Autophagy-related protein 8e belongs to the ATG8 family of small, ubiquitin-like proteins that help build autophagosomes. The site considered here spans strands, neighboring helices and loops, mixing hydrophobic and charged side chains.

Target sequence: MNKGSIFKMDNDFEKRKAEAGRIREKYPDRIPVIVEKAEKSEVPNIDKKKYLVPSDLTVGQFVYVIRKRIKLSAEKAIFIFVDNVLPPTGELMSSVYEDKKDEDGFLYITYSGENTFGASSI

The binder is an antibody Fv that starts without a reliably modelled pose.

Starting design: VH: QVQLVQSGAEVKKPGASVKVSCKASGYTFTDYYINWVRQAPGQGLEWMGWISPRSGRTDYAQKVQGRVTMTADTSTSTAYMDLRSLRSDDTAVYYCARNYLFEPFGALDVWGQGTTVTVSS VL: DIVMTQTPLSLSVTPGQPASISCKSSQSLDGDGWGNPLYWYLQKPGQPPQLLIYEISKRASGVPDRFSGSGSGTDFTLKISRVEAEDVGIYYCMQNKETPLTFGQGTKVEIK

Here is the predicted structure of the unmutated complex.
Amino acid sequence: MNKGSIFKMDNDFEKRKAEAGRIREKYPDRIPVIVEKAEKSEVPNIDKKKYLVPSDLTVGQFVYVIRKRIKLSAEKAIFIFVDNVLPPTGELMSSVYEDKKDEDGFLYITYSGENTFGASSI
Amino acid sequence: QVQLVQSGAEVKKPGASVKVSCKASGYTFTDYYINWVRQAPGQGLEWMGWISPRSGRTDYAQKVQGRVTMTADTSTSTAYMDLRSLRSDDTAVYYCARNYLFEPFGALDVWGQGTTVTVSS
Amino acid sequence: DIVMTQTPLSLSVTPGQPASISCKSSQSLDGDGWGNPLYWYLQKPGQPPQLLIYEISKRASGVPDRFSGSGSGTDFTLKISRVEAEDVGIYYCMQNKETPLTFGQGTKVEIK
């Protein structure tokens, strides 16, 4: 579900594709990621949407980066979603990218304070 | 207390090589590029290149391409810059400086103390 | 390569008076949302450079609010509202939109 991405609304496909392609060429060991807050979530907004993520970082390690960026207090939970699905925290970001990257070459990630879909629990 | 601590001053003759070390502490070494920047006496700052300790990838300034090798040893959290075929105009203070890997267009936020390399005949 | 040009190259300032340093880039530094890759550094005598301003206008930790940065595109300014003795040194702008990273020539600030 790609509807509702502010980055996609503000930037046409050819611009996004050209940008992702340029960044991947210059930094082939990195993953271009767009991070946006889930529409209904009460967690703080993120001040920067674009990240270049090391390809061998795990999902869990990247969640920690987002926590630090939004200055989320330690007792509050945060979850990330790709296509409305929670990726396993131990999975590599490179694996998520190859499986779930957009046609424009960016990986779109939504963060939320709630695990609202009740899918596979751990 | 994030720090970058560099090796001591070196005096070399033209044609020799120098290898400067930069030991990191107080942070996750593999989360930051290490950049090398030099400053000739009385001159400004000149970027020489960076290395990603995570991947081993490098990018070198054209002026030193072919004469420089940058490496990193993650087991000791130490970056190295090896400059070969030294000339008198390589006389400078050599700095290491880090920038965050997630923001490759970011600041050089922490610098080493500098290593003076003197190349004299 | 993006050329960074600073003016003036030297300033002699009476304590408590303002100072202003210009930095011009040969290409736009607009970062298209990857950040604002224009930085200011202060190098005090015998010391490495230290980060003063990041992303055009954001003060690094511990930097007093008398320092401010502004600008966009190709034109950037560092201002010191009231120069103090501890502000002496050489100020550099730096761009990291693309490699090679490049610095301005430096602006030496002295107290007279």
């Amino acid at each position: 579900m790609n509807k509702g991405s502010i980055f996609k609304m503000d930037n046409d496909f050819e611009k996004r594709k050209a940008e992702a392609g340029r960044i991947r060429e210059k930094y082939p060991d990195r993953i271009p990621v767009i991070v946006e807050k889930a529409e209904k979530s009460e967690v703080p907004n993120i001040d920067k949407k674009k990240y270049l993520v090391p390809s061998d970082l795990t999902v869990g390690q990247f969640v920690y980066v987002i926590r630090k960026r939004i200055k989320l207090s330690a007792e509050k939970a945060i979850f990330i979603f790709v296509d409305n699905v929670l990726p396993p925290t131990g999975e590599l970001m490179s694996s998520v990218y190859e499986d779930k990257k957009d046609e424009d070459g960016f990986l779109y990630i939504t963060y939320s304070g709630e695990n609202t879909f009740g899918a596979s629990s751990i | 207390q994030v720090q970058l601590v560099q090796s001591g001053a070196e005096v070399k003759k033209p044609g020799a090589s120098v290898k400067v070390s930069c030991k990191a502490s107080g942070y996750t070494f593999t989360d930051y590029y290490i950049n090398w920047v030099r400053q000739a006496p009385g001159q400004g700052l000149e970027w020489m290149g960076w290395i990603s300790p995570r991947s081993g990838r490098t990018d070198y300034a054209q002026k030193v391409q072919g004469r420089v090798t940058m490496t990193a040893d993650t087991s000791t959290s130490t970056a190295y810059m090896d400059l070969r075929s030294l000339r008198s105009d390589d006389t400078a203070v050599y700095y290491c400086a880090r920038n965050y890997l997630f923001e490759p267009f970011g600041a050089l936020d922490v610098w080493g103390q500098g290593t003076t390399v003197t190349v004299s005949s | 390569d993006i050329v960074m040009t600073q003016t003036p190259l030297s300033l002699s300032v009476t304590p408590g008076q303002p100072a202003s340093i210009s930095c011009k880039s040969s290409q736009s530094l607009d970062g298209d949302g990857w950040g604002n890759p224009l930085y200011w550094y202060l190098q005090k005598p015998g010391q490495p450079p230290q980060l003063l301003i990041y992303e055009i206008s954001k003060r690094a930790s511990g930097v007093p609010d008398r320092f401010s940065g502004s600008g966009s595109g190709t034109d950037f300014t560092l201002k010191i509202s009231r120069v103090e003795a501890e502000d002496v040194g050489i100020y550099y702008c730096m761009q990291n939109k693309e490699t090679p990273l490049t610095f301005g020539q430096g602006t030496k600030v002295e107290i007279k």

Binder residues carry HC (heavy chain) or LC (light chain) and are numbered sequentially along each chain; unlabelled residues are the target's. All structures and binding effects here come from computation rather than experiment. Each step is compared with the baseline, the best design so far.

## Step 1: HC Ser55

Q: What does HC S55N do in CDR-H2?

A: Predicted binding is improved, and this becomes the baseline. The longer amide side chain only grazes Asp29. With no dependable earlier pose for comparison, the contacts leave the gain unexplained.

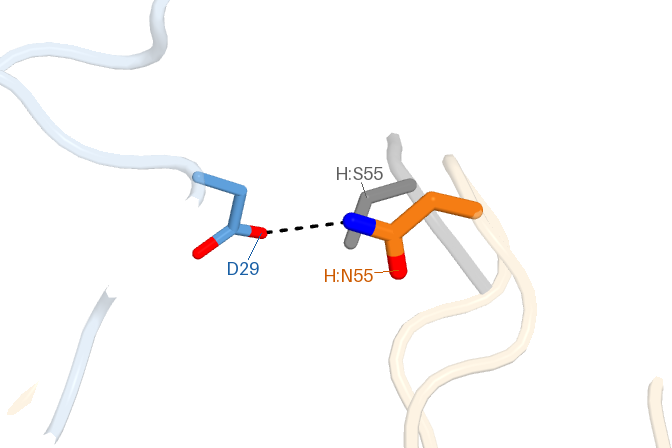
HC S55N near Asp29, with the old side chain gray, the new one orange and the target blue. These views use one predicted model apiece and draw its polar contacts as dashes; the discussion ignores those that don't recur across predictions.

## Step 2: LC Trp34

Q: How does LC W34F fare in CDR-L1?

A: Computed binding goes down. LC Trp34 hydrogen-bonds to Glu19 and nestles against Ile23, Lys50, Tyr51, Leu52 and Phe106. Phenylalanine is smaller and lacks the ring NH, which may explain why the variant cannot be placed reliably.

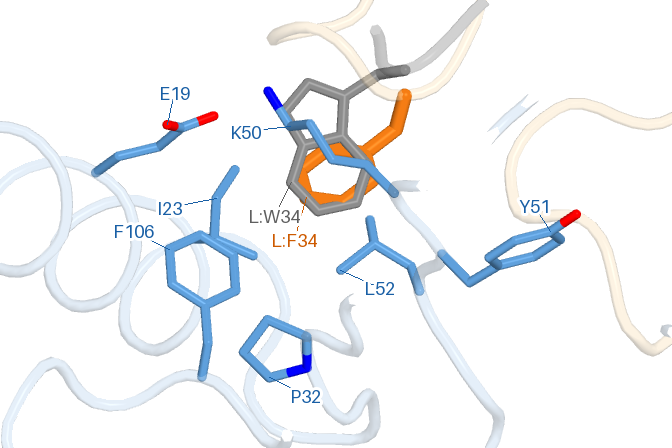
LC W34F among Glu19, Ile23, Leu52 and Phe106.

## Step 3: LC Trp34

Q: What about proline, LC W34P?

A: It comes out behind in the prediction. The pose is uncertain, plausibly because proline offers neither tryptophan's broad surface nor its hydrogen bond to Glu19.

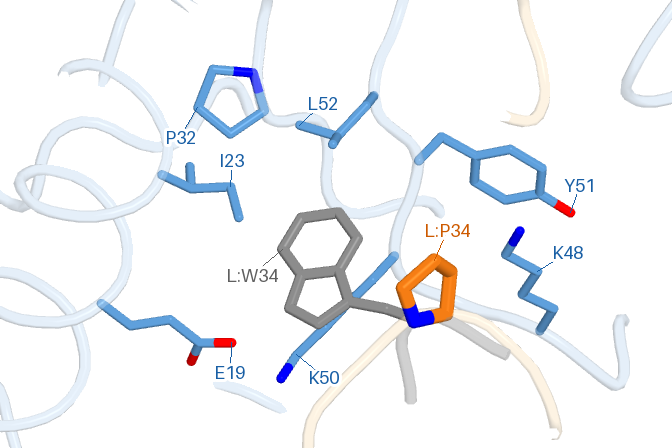
LC W34P overlaid on the baseline pose, near Glu19, Ile23 and Leu52.

## Step 4: LC Asp32

Q: What follows from LC D32L in the same loop?

A: Predicted binding is reduced. LC Asp32 has a backbone hydrogen bond with Lys50, while the leucine variant has no trustworthy pose. A hydrophobic side chain might change how the loop sits.

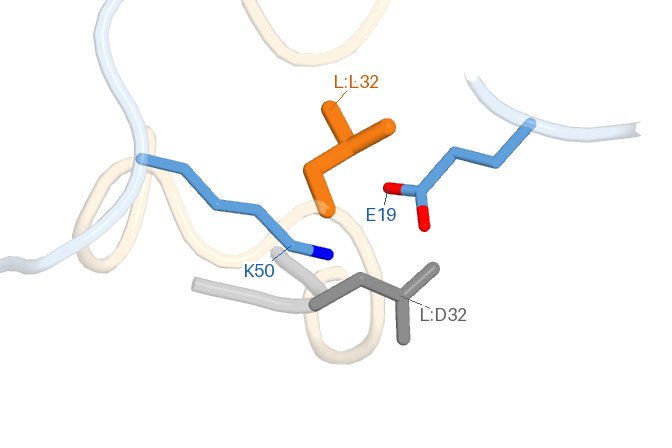
LC D32L overlaid on the baseline pose, near Glu19 and Lys50.

## Step 5: LC Trp34

Q: How does alanine, LC W34A, compare?

A: It is predicted to destabilize the complex. No clear pose emerges, and a methyl group presumably cannot fill tryptophan's space around Ile23 and Leu52. LC Trp34 stays.

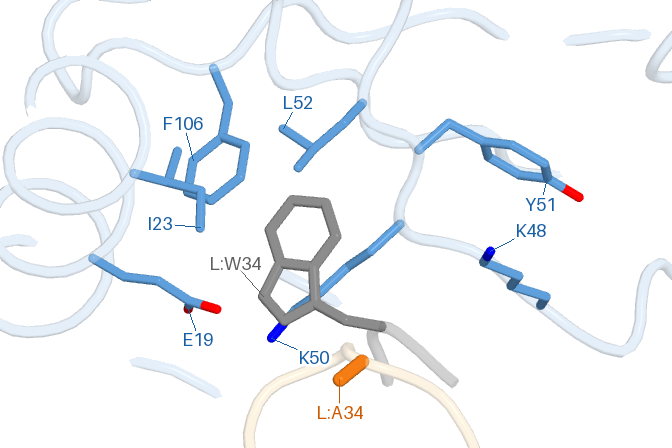
LC W34A overlaid on the baseline pose, near Ile23, Leu52 and Phe106.

## Step 6: HC Pro104

Q: What happens with HC P104E in CDR-H3?

A: Computed binding goes up sharply, and the substitution is kept. Proline rested against Leu52; glutamate forms salt bridges with Arg22 and Lys26, and both packs against and hydrogen-bonds to Tyr27. Matching this basic patch probably drives the gain.

The pose also moves. HC Phe102 gains a backbone-to-backbone hydrogen bond with Leu52, while HC Phe105 leaves Leu52 and LC Asp32 loses its bond to Lys50.

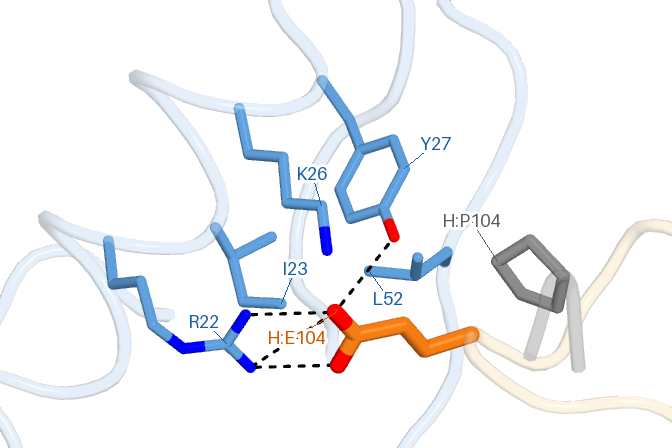
HC P104E near Arg22, Lys26, Tyr27 and Leu52, with the old binder overlaid on the new pose.

## Step 7: HC Ser52 and HC Tyr100

Q: What do HC S52N in CDR-H2 and HC Y100S in CDR-H3 do together?

A: The pair comes out ahead in the prediction, and both carry forward. HC Asn52 brushes Asp29, where serine had no lasting contact, and HC Ser100 gives up tyrosine's faint touch on Val65 and Arg69.

Elsewhere, HC Asn55 gains a hydrogen bond to Asp29 and HC Phe102 meets Phe62, though HC Leu101 leaves Pro54. Neither substitution can be credited alone.

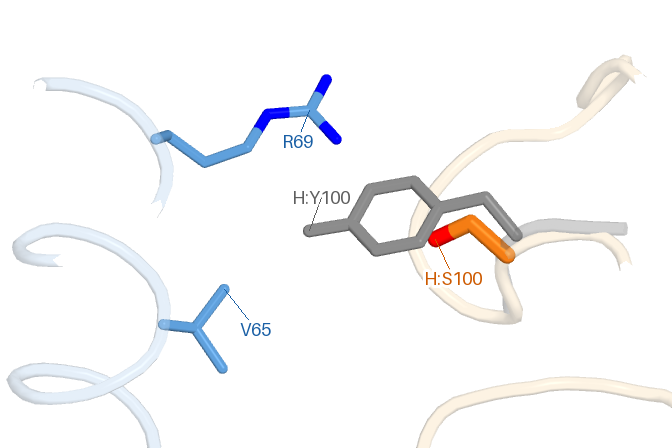
HC Y100S near Val65 and Arg69.

## Step 8: LC Gly31

Q: What is the effect of LC G31L in CDR-L1?

A: Predicted binding is essentially unchanged, so glycine stays. Glycine skims Arg22, whereas leucine finds no consistent partner. In the shifted pose, HC Glu104 gains a salt bridge with Arg30 and HC Phe102 loses its bond to Leu52, among other trades that may cancel out.

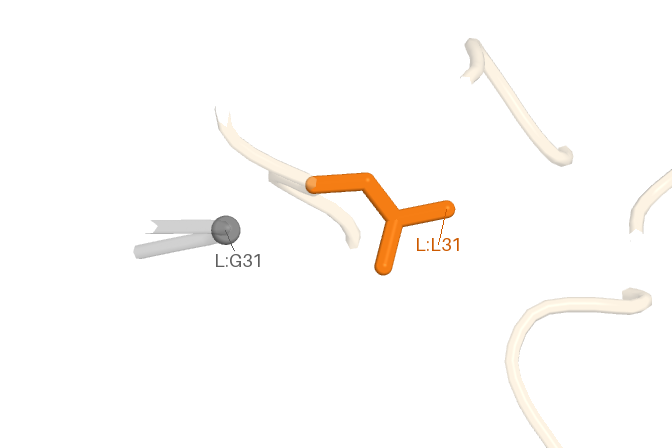
LC G31L, with no target residue close enough to draw.

## Step 9: HC Asp31

Q: How does HC D31Y fare in CDR-H1?

A: It is predicted to stabilize the complex and joins the baseline. Aspartate scarcely reached Val65, but tyrosine lies against both Leu57 and Val65. An aromatic ring likely suits this hydrophobic surface better than a short, charged group.

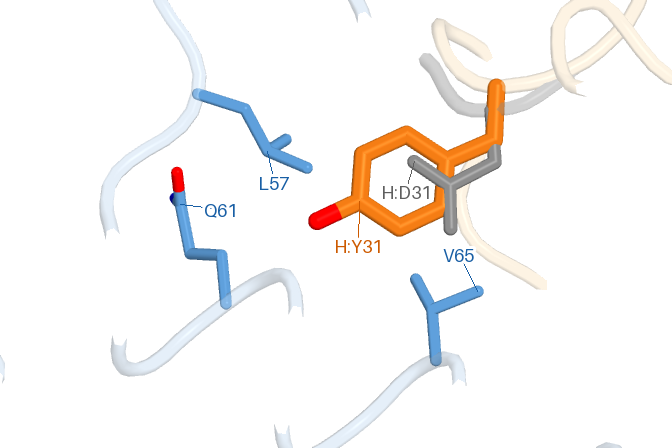
HC D31Y near Leu57, Gln61 and Val65.

## Step 10: HC Glu104

Q: What does an aromatic substitution, HC E104W, do?

A: It is predicted to diminish binding greatly. Tryptophan contacts Ile23, Lys26 and Tyr27 and still hydrogen-bonds to Tyr27, but the salt bridges to Arg22 and Lys26 disappear. Extra packing apparently cannot replace them, even with a new bridge from HC Arg57 to Asp29.

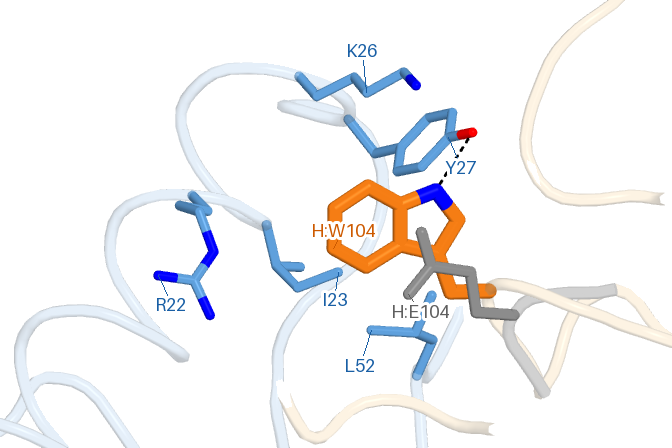
HC E104W near Arg22, Ile23, Lys26 and Tyr27.

## Step 11: HC Phe102

Q: What comes of HC F102L in CDR-H3?

A: Computed binding goes down steeply. Phenylalanine sits against Val53, Pro54, Leu57, Phe62 and Val65 while its backbone pairs with Leu52. Leucine, in an altered pose, reaches only Gln61 and Val65, and LC Glu55 loses its salt bridge to Lys48. This pocket seems to need the larger, flat ring.

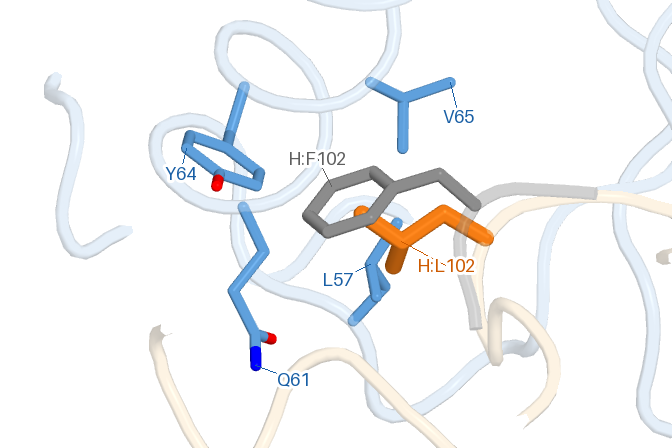
HC F102L near Leu57, Gln61 and Val65, with the old binder overlaid on the new pose.

## Step 12: HC Glu103 and HC Glu104

Q: How do HC E103D and HC E104R fare together?

A: They come out far behind in the prediction. HC Asp103 retains glutamate's salt bridges to Lys48 and Arg69 but not its packing against Lys48. HC Arg104 leans on Tyr27, Arg30 and Leu52, without the bridges to Arg22 and Lys26. The pose shifts, taking HC Tyr31 off Leu57 and Val65. Charge reversal is a plausible cause, but the two effects cannot be separated.

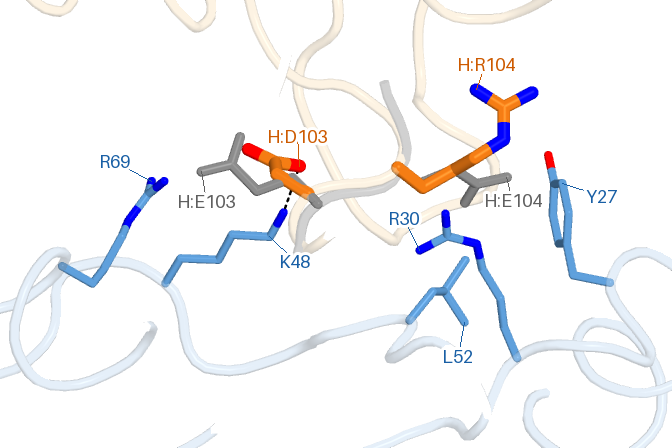
HC E103D and HC E104R near Tyr27, Arg30, Lys48 and Arg69, with the old binder overlaid on the new pose.

## Step 13: HC Leu101

Q: What does HC L101D do in CDR-H3?

A: Predicted binding is strongly reduced. Leucine has a backbone hydrogen bond with Arg30, and the aspartate variant cannot be positioned with confidence. Aspartate could in principle make that bond too, so the contacts do not explain the drop.

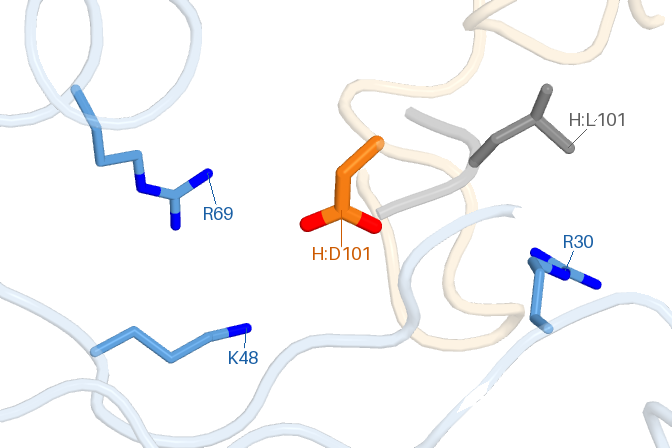
HC L101D overlaid on the baseline pose, near Arg30, Lys48 and Arg69.

## Step 14: LC Tyr54

Q: What about LC Y54F in the framework?

A: Computed binding holds about level, and tyrosine stays. Removing the hydroxyl costs only a glancing contact with Asp47, which probably contributes little.

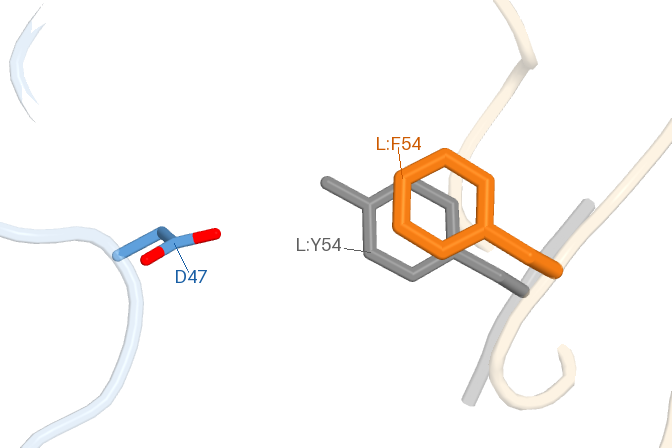
LC Y54F near Asp47.

## Step 15: HC Asn55

Q: How does HC N55D compare?

A: Predicted binding is about the same, so asparagine remains. Its hydrogen bond to Asp29 gives way to two neighboring negative charges. That would usually be unfavorable, suggesting this contact carries little weight.

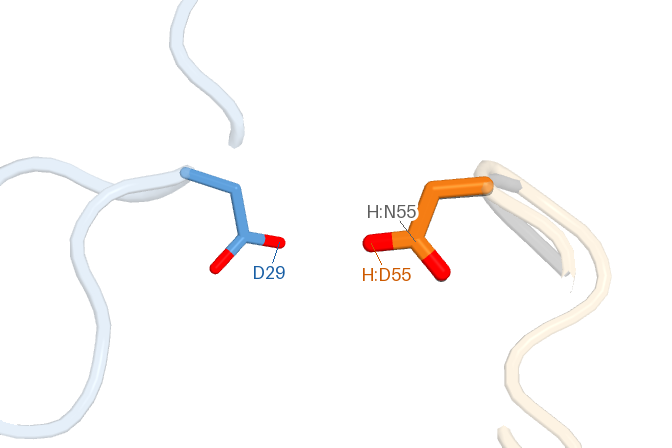
HC N55D near Asp29.

## Step 16: HC Glu104

Q: What happens with a shorter acid, HC E104D?

A: It is predicted to destabilize the complex substantially. Aspartate keeps the Lys26 salt bridge and Tyr27 hydrogen bond and rests against Ile23 and Tyr27, but it loses Arg22. Reach therefore appears to matter alongside charge.

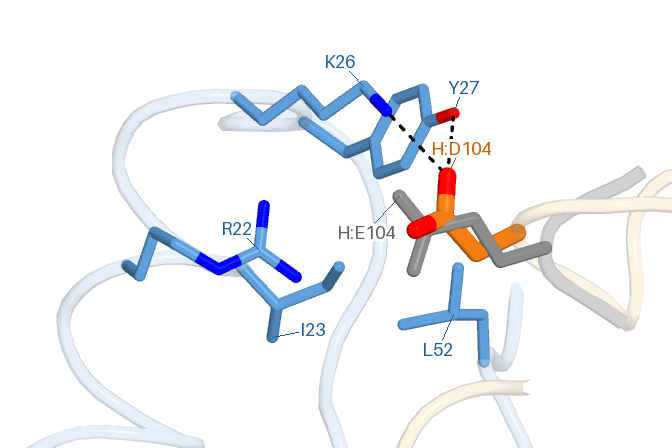
HC E104D near Arg22, Ile23, Lys26 and Tyr27.

## The best design

The baseline set in step 9 is the best overall, far ahead of the start in the prediction. It carries HC D31Y, S52N, S55N, Y100S and P104E, with the LC unchanged.

Final design: VH: QVQLVQSGAEVKKPGASVKVSCKASGYTFTYYYINWVRQAPGQGLEWMGWINPRNGRTDYAQKVQGRVTMTADTSTSTAYMDLRSLRSDDTAVYYCARNSLFEEFGALDVWGQGTTVTVSS VL: DIVMTQTPLSLSVTPGQPASISCKSSQSLDGDGWGNPLYWYLQKPGQPPQLLIYEISKRASGVPDRFSGSGSGTDFTLKISRVEAEDVGIYYCMQNKETPLTFGQGTKVEIK

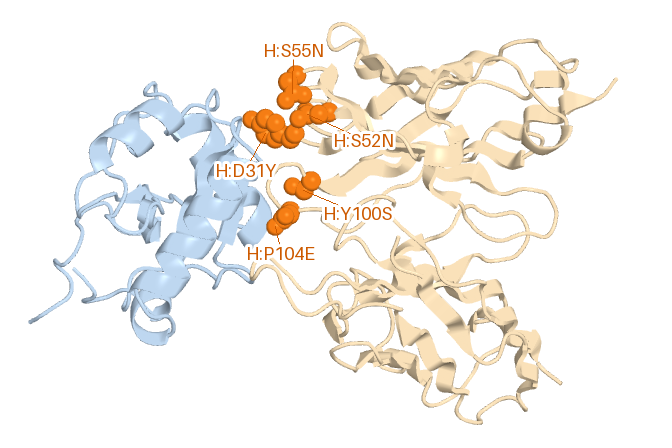
The final complex, with the target pale blue, the binder pale orange and side chains that differ from the start as orange spheres.

## What this target wants

The predictions favor two aromatic anchors: LC Trp34, lying against Ile23, Leu52 and Phe106 while hydrogen-bonding to Glu19, and HC Phe102, set among Val53, Leu57, Phe62 and Val65. HC Tyr31 extends that hydrophobic coverage.

They also favor acids facing the target's basic residues, above all HC Glu104, which is long enough to bridge both Arg22 and Lys26. In the model, HC Glu103 pairs with Lys48 and Arg69, and LC Glu55 with Lys48, though neither is tested alone.

The predictions argue against shrinking either anchor, shortening HC Glu104 or removing its negative charge, and making HC L101D or LC D32L. The substitutions tried at lightly contacting LC Gly31 and LC Tyr54 leave computed binding about where it was.